Nanobody variants against an ssDNA binding protein

The surface that the nanobody covered on this ssDNA binding protein consisted of one helical face and an adjoining loop near the N-terminus, with nonpolar side chains bordered by charged ones. All structures and binding effects here were computed rather than measured, and could be mistaken.

Target sequence: MPNQFLRNRIAVGGPGQLIGAIDVSTADANKMVFRAETCLFWGLGRSLVVERYDTWDEAISGHSRWYNNPARCVERILAYIAERDRTYEECDNVQ

Starting nanobody: EVQLVESGGGLVQAGGSLRLSCVASGITIRNEPLAWYRQPPGNERDWVATIYKGWIFTADSVKGRFTVSRDNAKNTLYLQMNSLEPEDTATYYCWDLRRRIWGQGTLVTVSS

This is the structural model for those sequences.
């Protein structure tokens, strides 16, 4: 039986934008401690897990919340990117 | 301490234009993800636009009518609002995504 998953694409920018489109992907996970997770993808090697669920019914509802809220998706991605950029700058003097 | 102070709101007729300002202190806005939100009377805050460095993201409901920009020398974020409609009536807020800080808001009323 195929693993359960949901995937929808959000268009948020045009050509040359940092984030042009976001794939909202919610997939069954092979973990004992949670059933599923929603991940945002915005480019090659660009991903962020944003929510985990104990049941597939919760995952379906969660997927819809993320897919229907482009602002929240953009905010989570930008917060992640900005924090990484800040951390990189602070670590530039690491031995 | 980070502060965000909005200004430029007021009463404008439908079809008109208005420019809002958000003056930041305690941060240099060049590298901060900042956003505009609005809260129509009796409703939740709605996202309007976000800027990070040279990248701009705009809600479909205002795309083509509203333009976000910034002046790094003045440490100020702008929202240029054109072709205003009564449904644009709201208190407009500046938001620092990273620090999760709101400004006080500036009221825009669009009359028909």
């Amino acid at each position: 039986m195929p693993n359960q998953f949901l995937r929808n694409r959000i268009a948020v920018g045009g050509p040359g934008q940092l984030i042009g489109a976001i794939d909202v992907s919610t997939a069954d996970a092979n973990k004992m401690v949670f059933r599923a997770e929603t991940c945002l993808f915005w480019g090659l090697g660009r991903s962020l897990v944003v929510e985990r669920y104990d049941t597939w019914d919760e995952a379906i509802s969660g997927h819809s919340r993320w897919y229907n809220n482009p602002a929240r998706c953009v905010e989570r991605i930008l917060a992640y990117i900005a924090e990484r950029d800040r951390t990189y700058e602070e670590c530039d003097n690491v031995q | 301490e980070v502060q965000l102070v909005e200004s430029g709101g007021g009463l404008v007729q439908a079809g008109g234009s208005l420019r809002l300002s958000c003056v930041a202190s305690g941060i240099t806005i060049r590298n901060e993800p900042l956003a505009w939100y609005r809260q129509p009377p009796g409703n939740e805050r709605d996202w309007v636009a976000t800027i990070y460095k040279g990248w701009i993201f705009t809600a479909d409901s205002v795309k083509g009518r509203f333009t976000v920009s910034r002046d790094n020398a003045k440490n100020t974020l702008y929202l240029q609002m054109n072709s205003l409609e009564p449904e644009d009536t709201a208190t407009y807020y500046c938001w620092d995504l990273r620090r999760r800080i709101w400004g006080q808001g500036t009221l825009v009323t669009v009359s028909s």

Numbering is sequential along each chain, without an antibody scheme. Edited residues always belong to the binder, and the residues they touch belong to the target. Each variant was built on and compared with the reference, the best design up to that point.

The first variant was I56L+L97N. In CDR2, I56 grazed target Q17, while L97 in CDR3 lay against E75 and L78. The predicted effect was strongly favorable, and this variant became the reference. L56 settled against Q17, and N97 kept contact with E75 while hydrogen bonding to its backbone. The pose shifted, bringing framework W47 onto target V12, P70 and V74, although binder Y37 lost its bond to E75 and Y52 left L18. The gain may have come from this reseating as much as from either side chain.

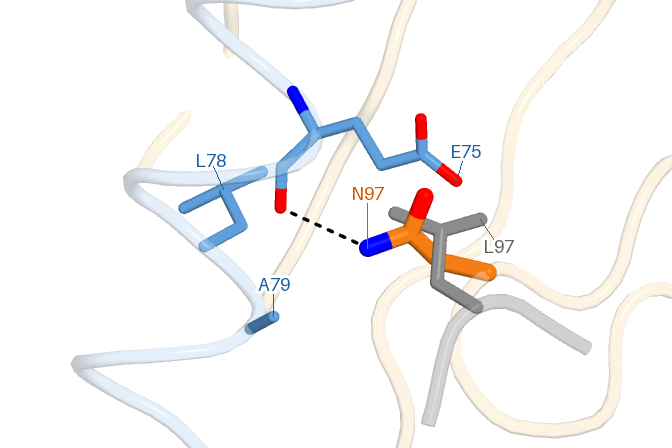
L97N near target E75, L78 and A79, with the old side chain gray, the new one orange and target residues blue. Each close-up shows one of several predicted models, with close polar atoms joined by dashes; only those that persist from model to model count as bonds in the text.

Next came P33R+Y52N+L56I+R100S. P33 in CDR1 and Y52 in CDR2 covered target L78 and A82, with Y52 also touching I81 and hydrogen bonding to D85. L56 met Q17, and R100 formed a salt bridge with E75. The modelled interaction suffered greatly, and the variant could not be placed reliably. Putting polar residues over the nonpolar helix face was a plausible cause.

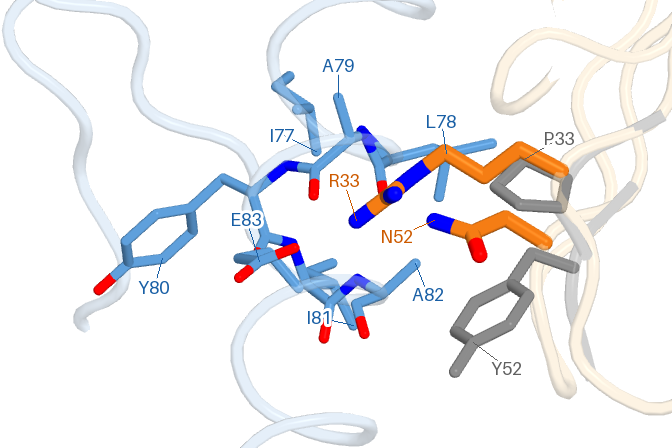
P33R and Y52N overlaid on the earlier pose, near target L78, I81 and A82.

In N31R+W55D+T58Y, the outgoing N31 barely reached target E89, W55 lay on I19, L78 and I81, and T58 touched G13 through a hydrogen bond between backbones. Predicted binding appeared enhanced, and this became the reference. R31 formed a salt bridge with E89. D55 sat against Q17 and L18 and hydrogen bonded to the backbone of L18 and I19, while L56 gained a main-chain bond to Q17. Y58 only brushed V12, and W47 lost its recently gained contacts. A short carboxylate suits exposed backbone NH groups, so the new polar contacts probably outweighed the lost packing.

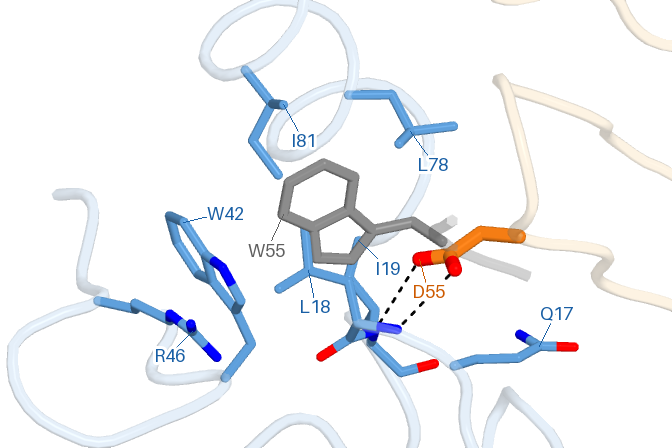
W55D among target Q17, L18, I19, L78 and I81.

P33V+Y52W+N97G+R98S altered both residues over target L78 and A82, the asparagine bonded to E75, and an arginine lying against the like-charged R86. The computed call was much worse, with no dependable pose. Tryptophan lacks the hydroxyl that Y52 offered D85, and glycine has no side chain for E75, which may have outweighed any relief of repulsion.

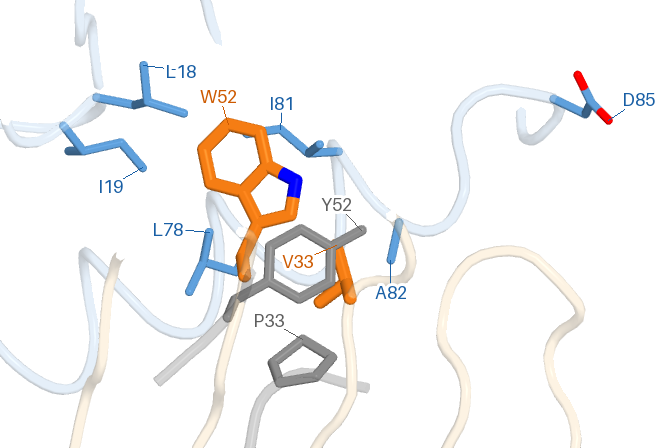
Y52W and P33V near target L78, I81, A82 and D85.

L56F+W95Y+R100K replaced the leucine whose main chain bonded to target Q17, a CDR3 tryptophan at the edge of E75, and the arginine paired with E75. Predicted affinity was far lower than the reference's. No clear binding mode emerged, and the earlier contacts did not explain so large a loss from fairly mild substitutions.

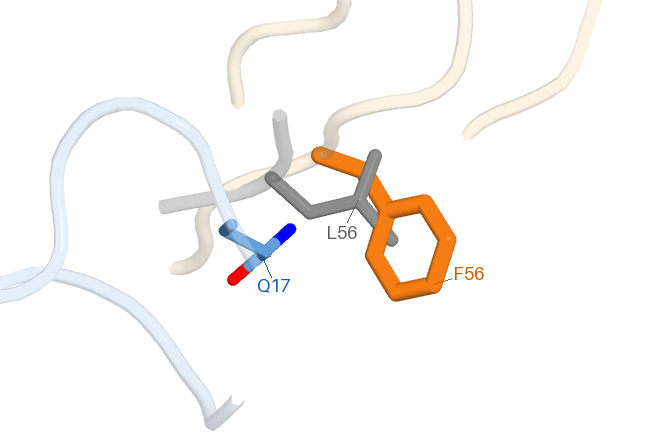
L56F beside target Q17.

Y52H+D55E+F57Y fell entirely within CDR2. Y52 bonded to target D85, D55 held the loop backbone, and F57 sat among V12, G13, I19, V74 and L78. The prediction was strongly unfavorable, and the pose was uncertain. Each edit kept some of the old chemistry but changed its reach or polarity, which suggested a closely fitted region.

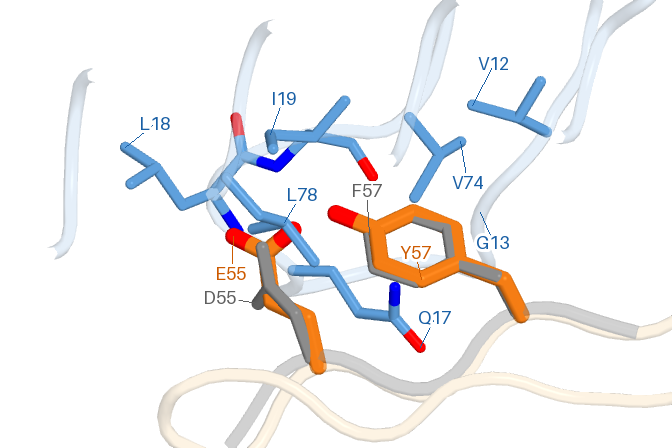
F57Y and D55E overlaid on the earlier pose, near target V12, L18, I19 and V74.

E32F+Y52V+L56H+R98H changed the salt bridge partner of target R86, the tyrosine on the helix, the leucine beside Q17 and the arginine next to R86. The predicted interaction suffered badly, leaving no trustworthy placement. Phenylalanine could not replace the charge pair, and valine was probably too short to span L78 to D85.

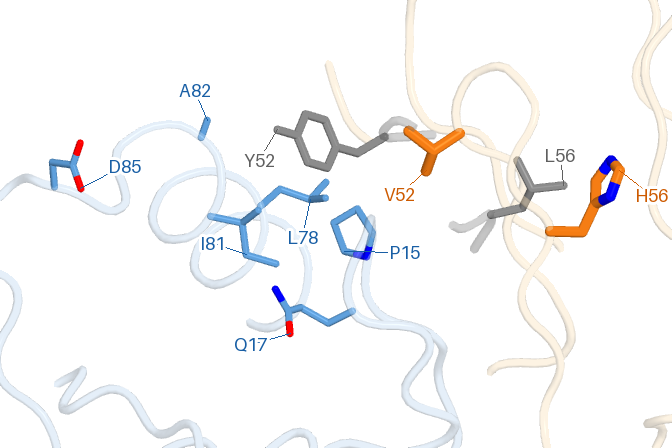
Y52V and L56H near target Q17, L78, A82 and D85.

R31F+Y52W+K53R+F57Y edited the residues forming salt bridges with target E89 and D85, along with the aromatic pair flanking L78. Modelled binding appeared sharply diminished, and no convincing complex formed. R53 preserved a charge, but F31 removed one, and both enlarged rings may have fitted poorly.

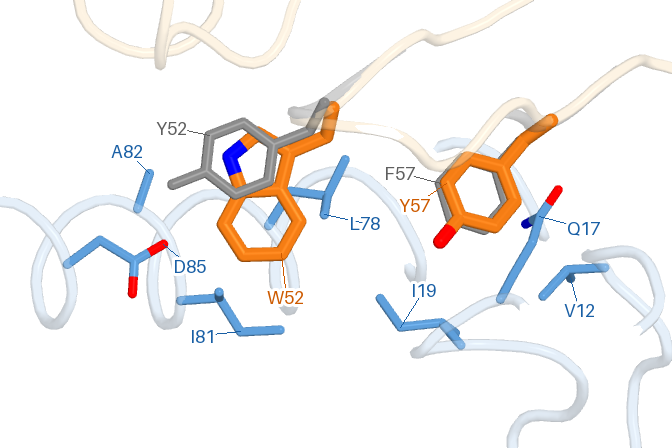
F57Y and Y52W overlaid on the earlier pose, near target I19, L78, A82 and D85.

F57Y+R98Y+R100L added a hydroxyl to the ring between the target's loop and helix, and removed the arginines beside R86 and E75. The predicted call was far worse, without a reliable pose. Y52 was intact this time, so the likely costs were the hydroxyl in a nonpolar site or the changed charge of CDR3.

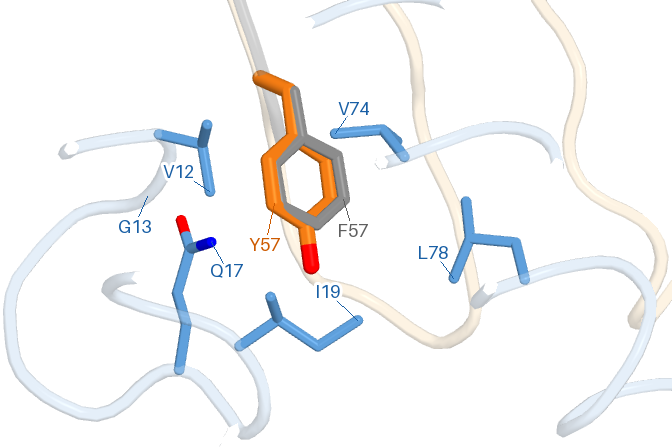
F57Y overlaid on the earlier pose, near target V12, I19, V74 and L78.

E32D+T50V+Y52F shortened the acid paired with target R86 and removed hydroxyls from T50, which touched V74, and Y52, which bonded to D85. Computed affinity fell far below the reference's, and the placement was unresolved. Phenylalanine kept the ring, hinting that the bond to D85 mattered, although the other edits could also have been responsible.

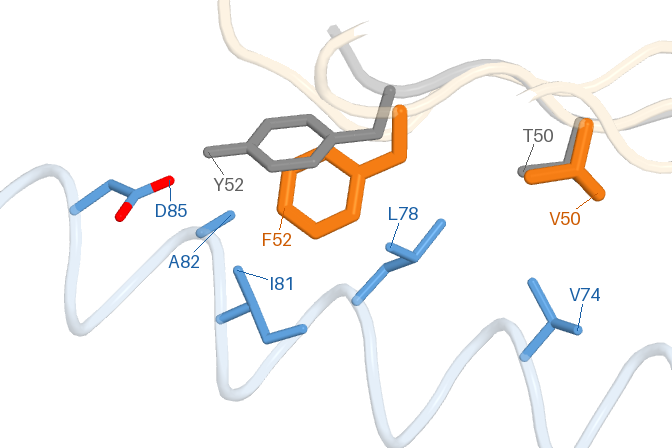
Y52F and T50V overlaid on the earlier pose, near target V74, L78 and D85.

R31N+N97H+R98D replaced the arginine paired with target E89, the asparagine bonded to E75 and the arginine beside R86. The modelled effect was highly unfavorable, with no settled pose. An acid near R86 might seem attractive, but the target also presented E75, E83, D85 and E89, so a more negative binder may have been repelled.

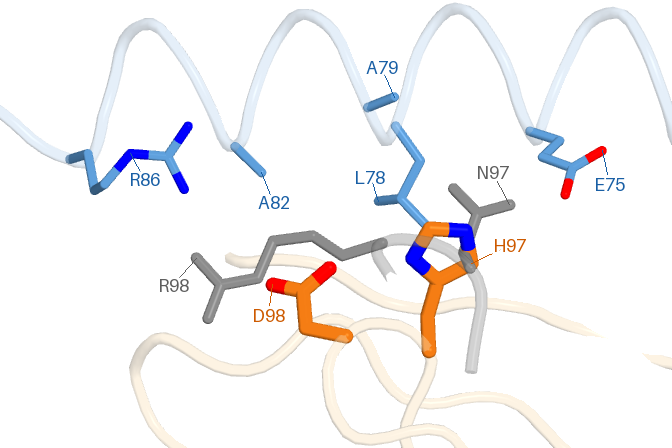
N97H and R98D near target E75, A79, A82 and R86.

D55E+F57Y+R98K made conservative changes to the aspartate on the target loop, the phenylalanine among its nonpolar residues and the arginine against R86. The predicted interaction suffered heavily, though a pose was retained. E55 kept the backbone bond to L18 but lost that to I19. Y57 bonded to the I19 backbone instead and gave up V12, G13 and L78. K98 remained near the charge of R86 without packing against it, and T50 left V74. The longer side chains in CDR2 seemed to have loosened the fit.

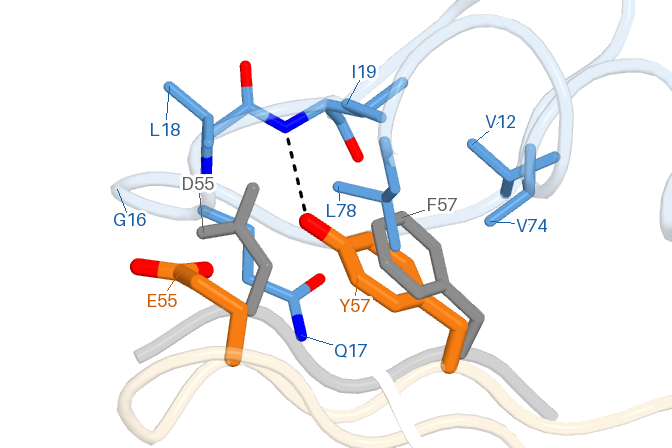
F57Y and D55E near target V12, Q17, L18, I19 and V74.

Y52M+L56S+F57W changed the tyrosine bonded to target D85, the leucine beside Q17 and the phenylalanine between loop and helix. Predicted binding appeared greatly diminished, and the model found no firm placement. Methionine could not reproduce the hydroxyl's bond, and tryptophan may have been too large for the space around I19 and V74.

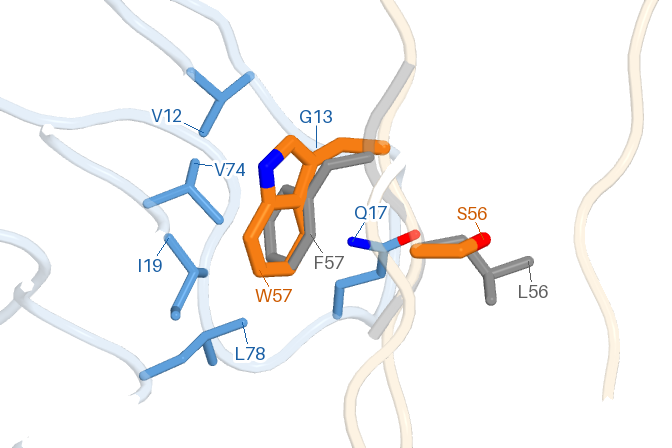
F57W and L56S overlaid on the earlier pose, near target Q17, I19, V74 and L78.

T50I+D55Y+W95K+R98E replaced residues touching target V74, the loop backbone, E75 and R86, respectively. The computed call was much worse, and the pose remained doubtful. Tyrosine removed the compact carboxylate from the loop, and E98 brought an acid toward a largely acidic helix. Either could have contributed.

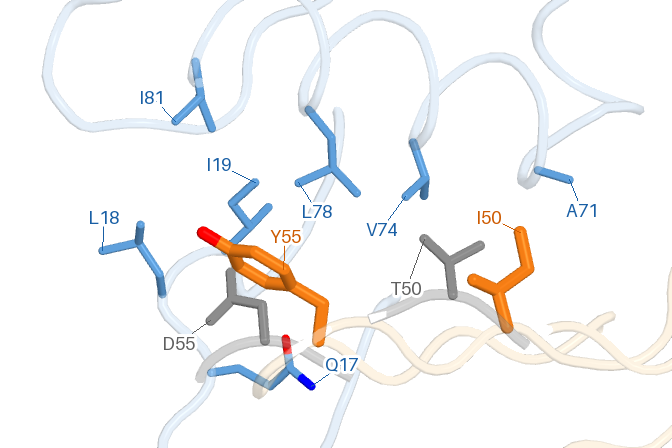
D55Y and T50I near target Q17, L18, I19 and V74.

In R31S+P33M+L56V+F57Y, the old residues met target E89, the L78 and A82 patch, Q17 and the nonpolar site around I19, respectively. Predicted affinity was lower than the reference's. S31 had no lasting contact, M33 touched E75 and L78, and V56 kept the main-chain bond to Q17. Y57 retained the phenylalanine's contacts and bonded to the I19 backbone, but D55 again lost its own bond there, along with its packing against L18. W47 gained target P70 while T50 left V74. The tyrosine may have competed with D55, compounding the lost salt bridge.

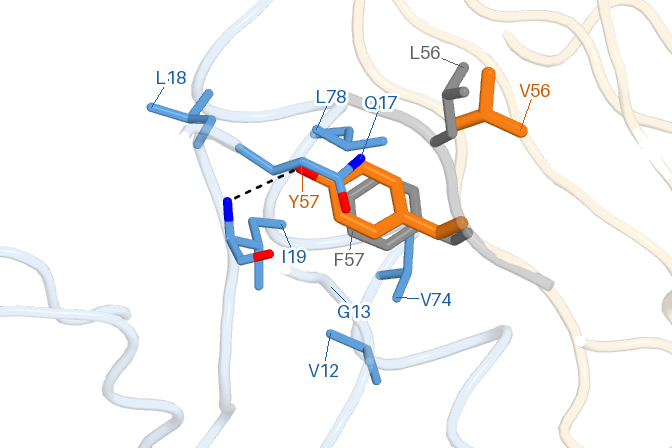
F57Y and L56V near target V12, Q17, I19, V74 and L78.

P33L+G54A+F57R+W95F altered the proline over target L78 and A82, a glycine grazing Q17, the phenylalanine against I19 and V74, and the tryptophan near E75. The prediction was very unfavorable, with no credible pose. Placing a charge among nonpolar target residues was the most evident liability.

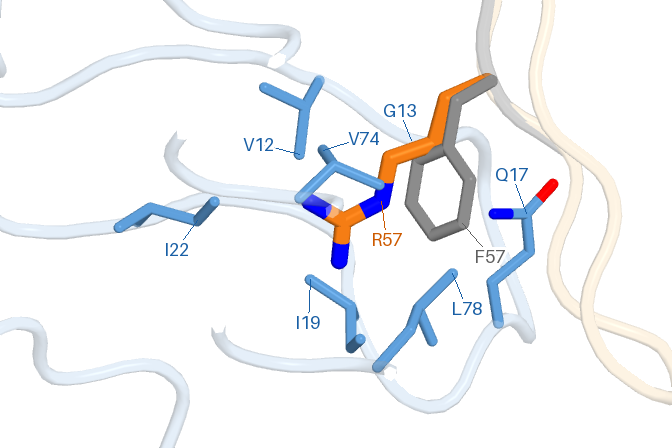
F57R overlaid on the earlier pose, near target V12, I19, V74 and L78.

In I29V+L56H+N97V+R100K, I29 had no persistent target contact, L56 bonded to Q17 through its main chain, N97 bonded to the E75 backbone, and R100 paired with E75. The modelled interaction benefited, and this became the reference. H56 kept the main-chain bond and added a side-chain bond to Q17. V97 lay against E75, while V29 and K100 made no steady contact. W95 now hydrogen bonded to E75, and R98 moved onto target A79 and formed a salt bridge with E83, though it stayed near R86. These gains probably compensated for the lost bonds. L56H and R100K had each appeared in much poorer variants, so the accompanying edits evidently mattered.

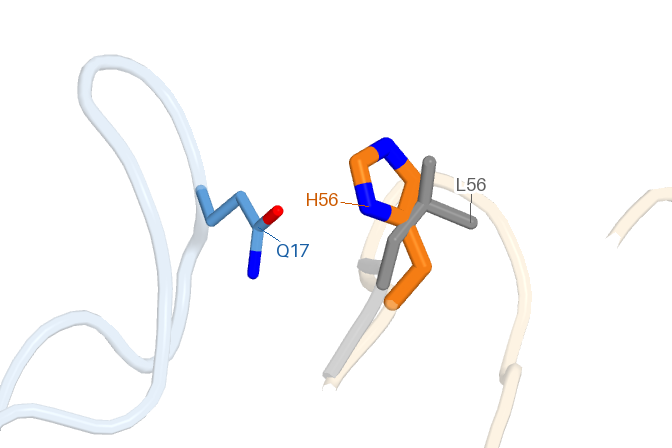
L56H beside target Q17.

H56L+V97N reversed the histidine bonded to target Q17 and the valine against E75. Predicted binding appeared greatly diminished. L56 kept only the main-chain bond, and N97 regained its bond to the E75 backbone. Y52 picked up target I81, but T50 lost V74, D55 lost its bond to I19, and F57 lost L78. H56 and V97 therefore seemed important as a pair in this background, though their shares could not be separated.

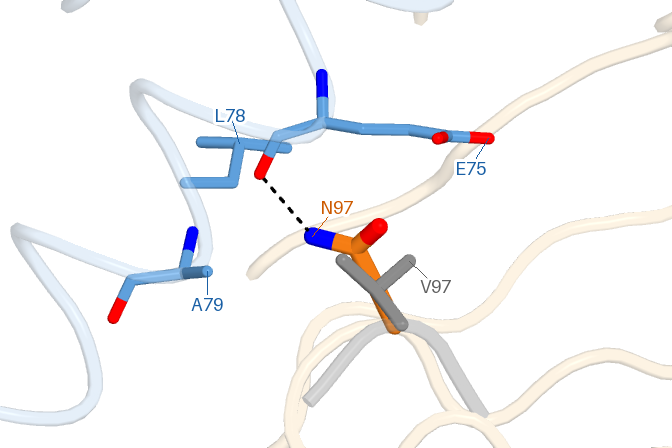
V97N near target E75, L78 and A79.

Y52L+D55E+F57P removed both CDR2 rings flanking target L78 and lengthened the acid on the loop backbone. The predicted call was far worse, and no reliable complex emerged. Smaller nonpolar residues probably left the surface poorly covered, and proline may have distorted the binder's backbone.

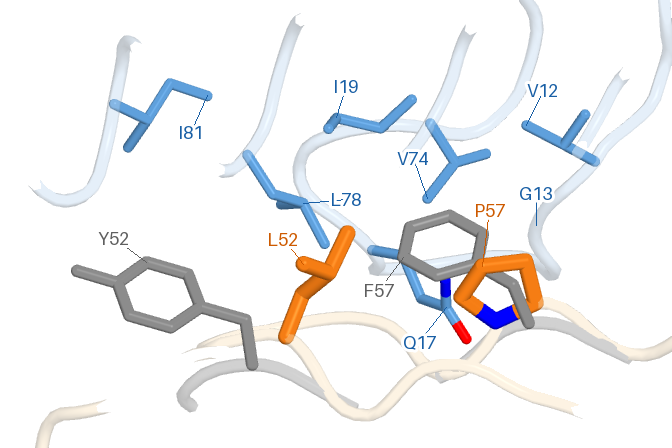
F57P and Y52L overlaid on the earlier pose, near target I19, V74, L78 and I81.

The best design overall was the reference established by I29V+L56H+N97V+R100K. Relative to the start it carried I29V+N31R+W55D+I56H+T58Y+L97V+R100K, and it had a confidently modelled interface and far better predicted binding.

Final nanobody: EVQLVESGGGLVQAGGSLRLSCVASGITVRREPLAWYRQPPGNERDWVATIYKGDHFYADSVKGRFTVSRDNAKNTLYLQMNSLEPEDTATYYCWDVRRKIWGQGTLVTVSS

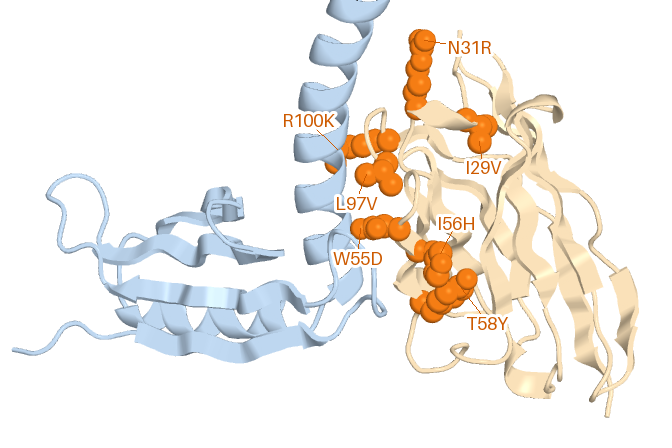
The final complex, with the target pale blue, the binder pale orange and side chains that differ from the start shown as orange spheres.

The predictions favored a binder centered on CDR2, with F57 filling the nonpolar site formed by target V12, G13, I19, V74 and L78, and Y52 covering L78 and A82 while bonding to D85. Compact P33 and T50 supported this core. On the target loop they favored a short acid, D55, against the L18 and I19 backbone, and a hydrogen bonding side chain, H56, beside Q17. Along the acidic helix they favored positive charges, with R31 at E89, K53 at D85 and E89, and R98 at E83. Target E75 suited hydrogen bond donors, Y37 and W95, with a small nonpolar V97 alongside.

The predictions argued against replacing Y52 or F57, even with another aromatic residue, enlarging D55, removing the charge at 31 or placing an acid at 98. Every variant containing such an edit fared worse, but none tested it alone, so these preferences remain inferences from combinations.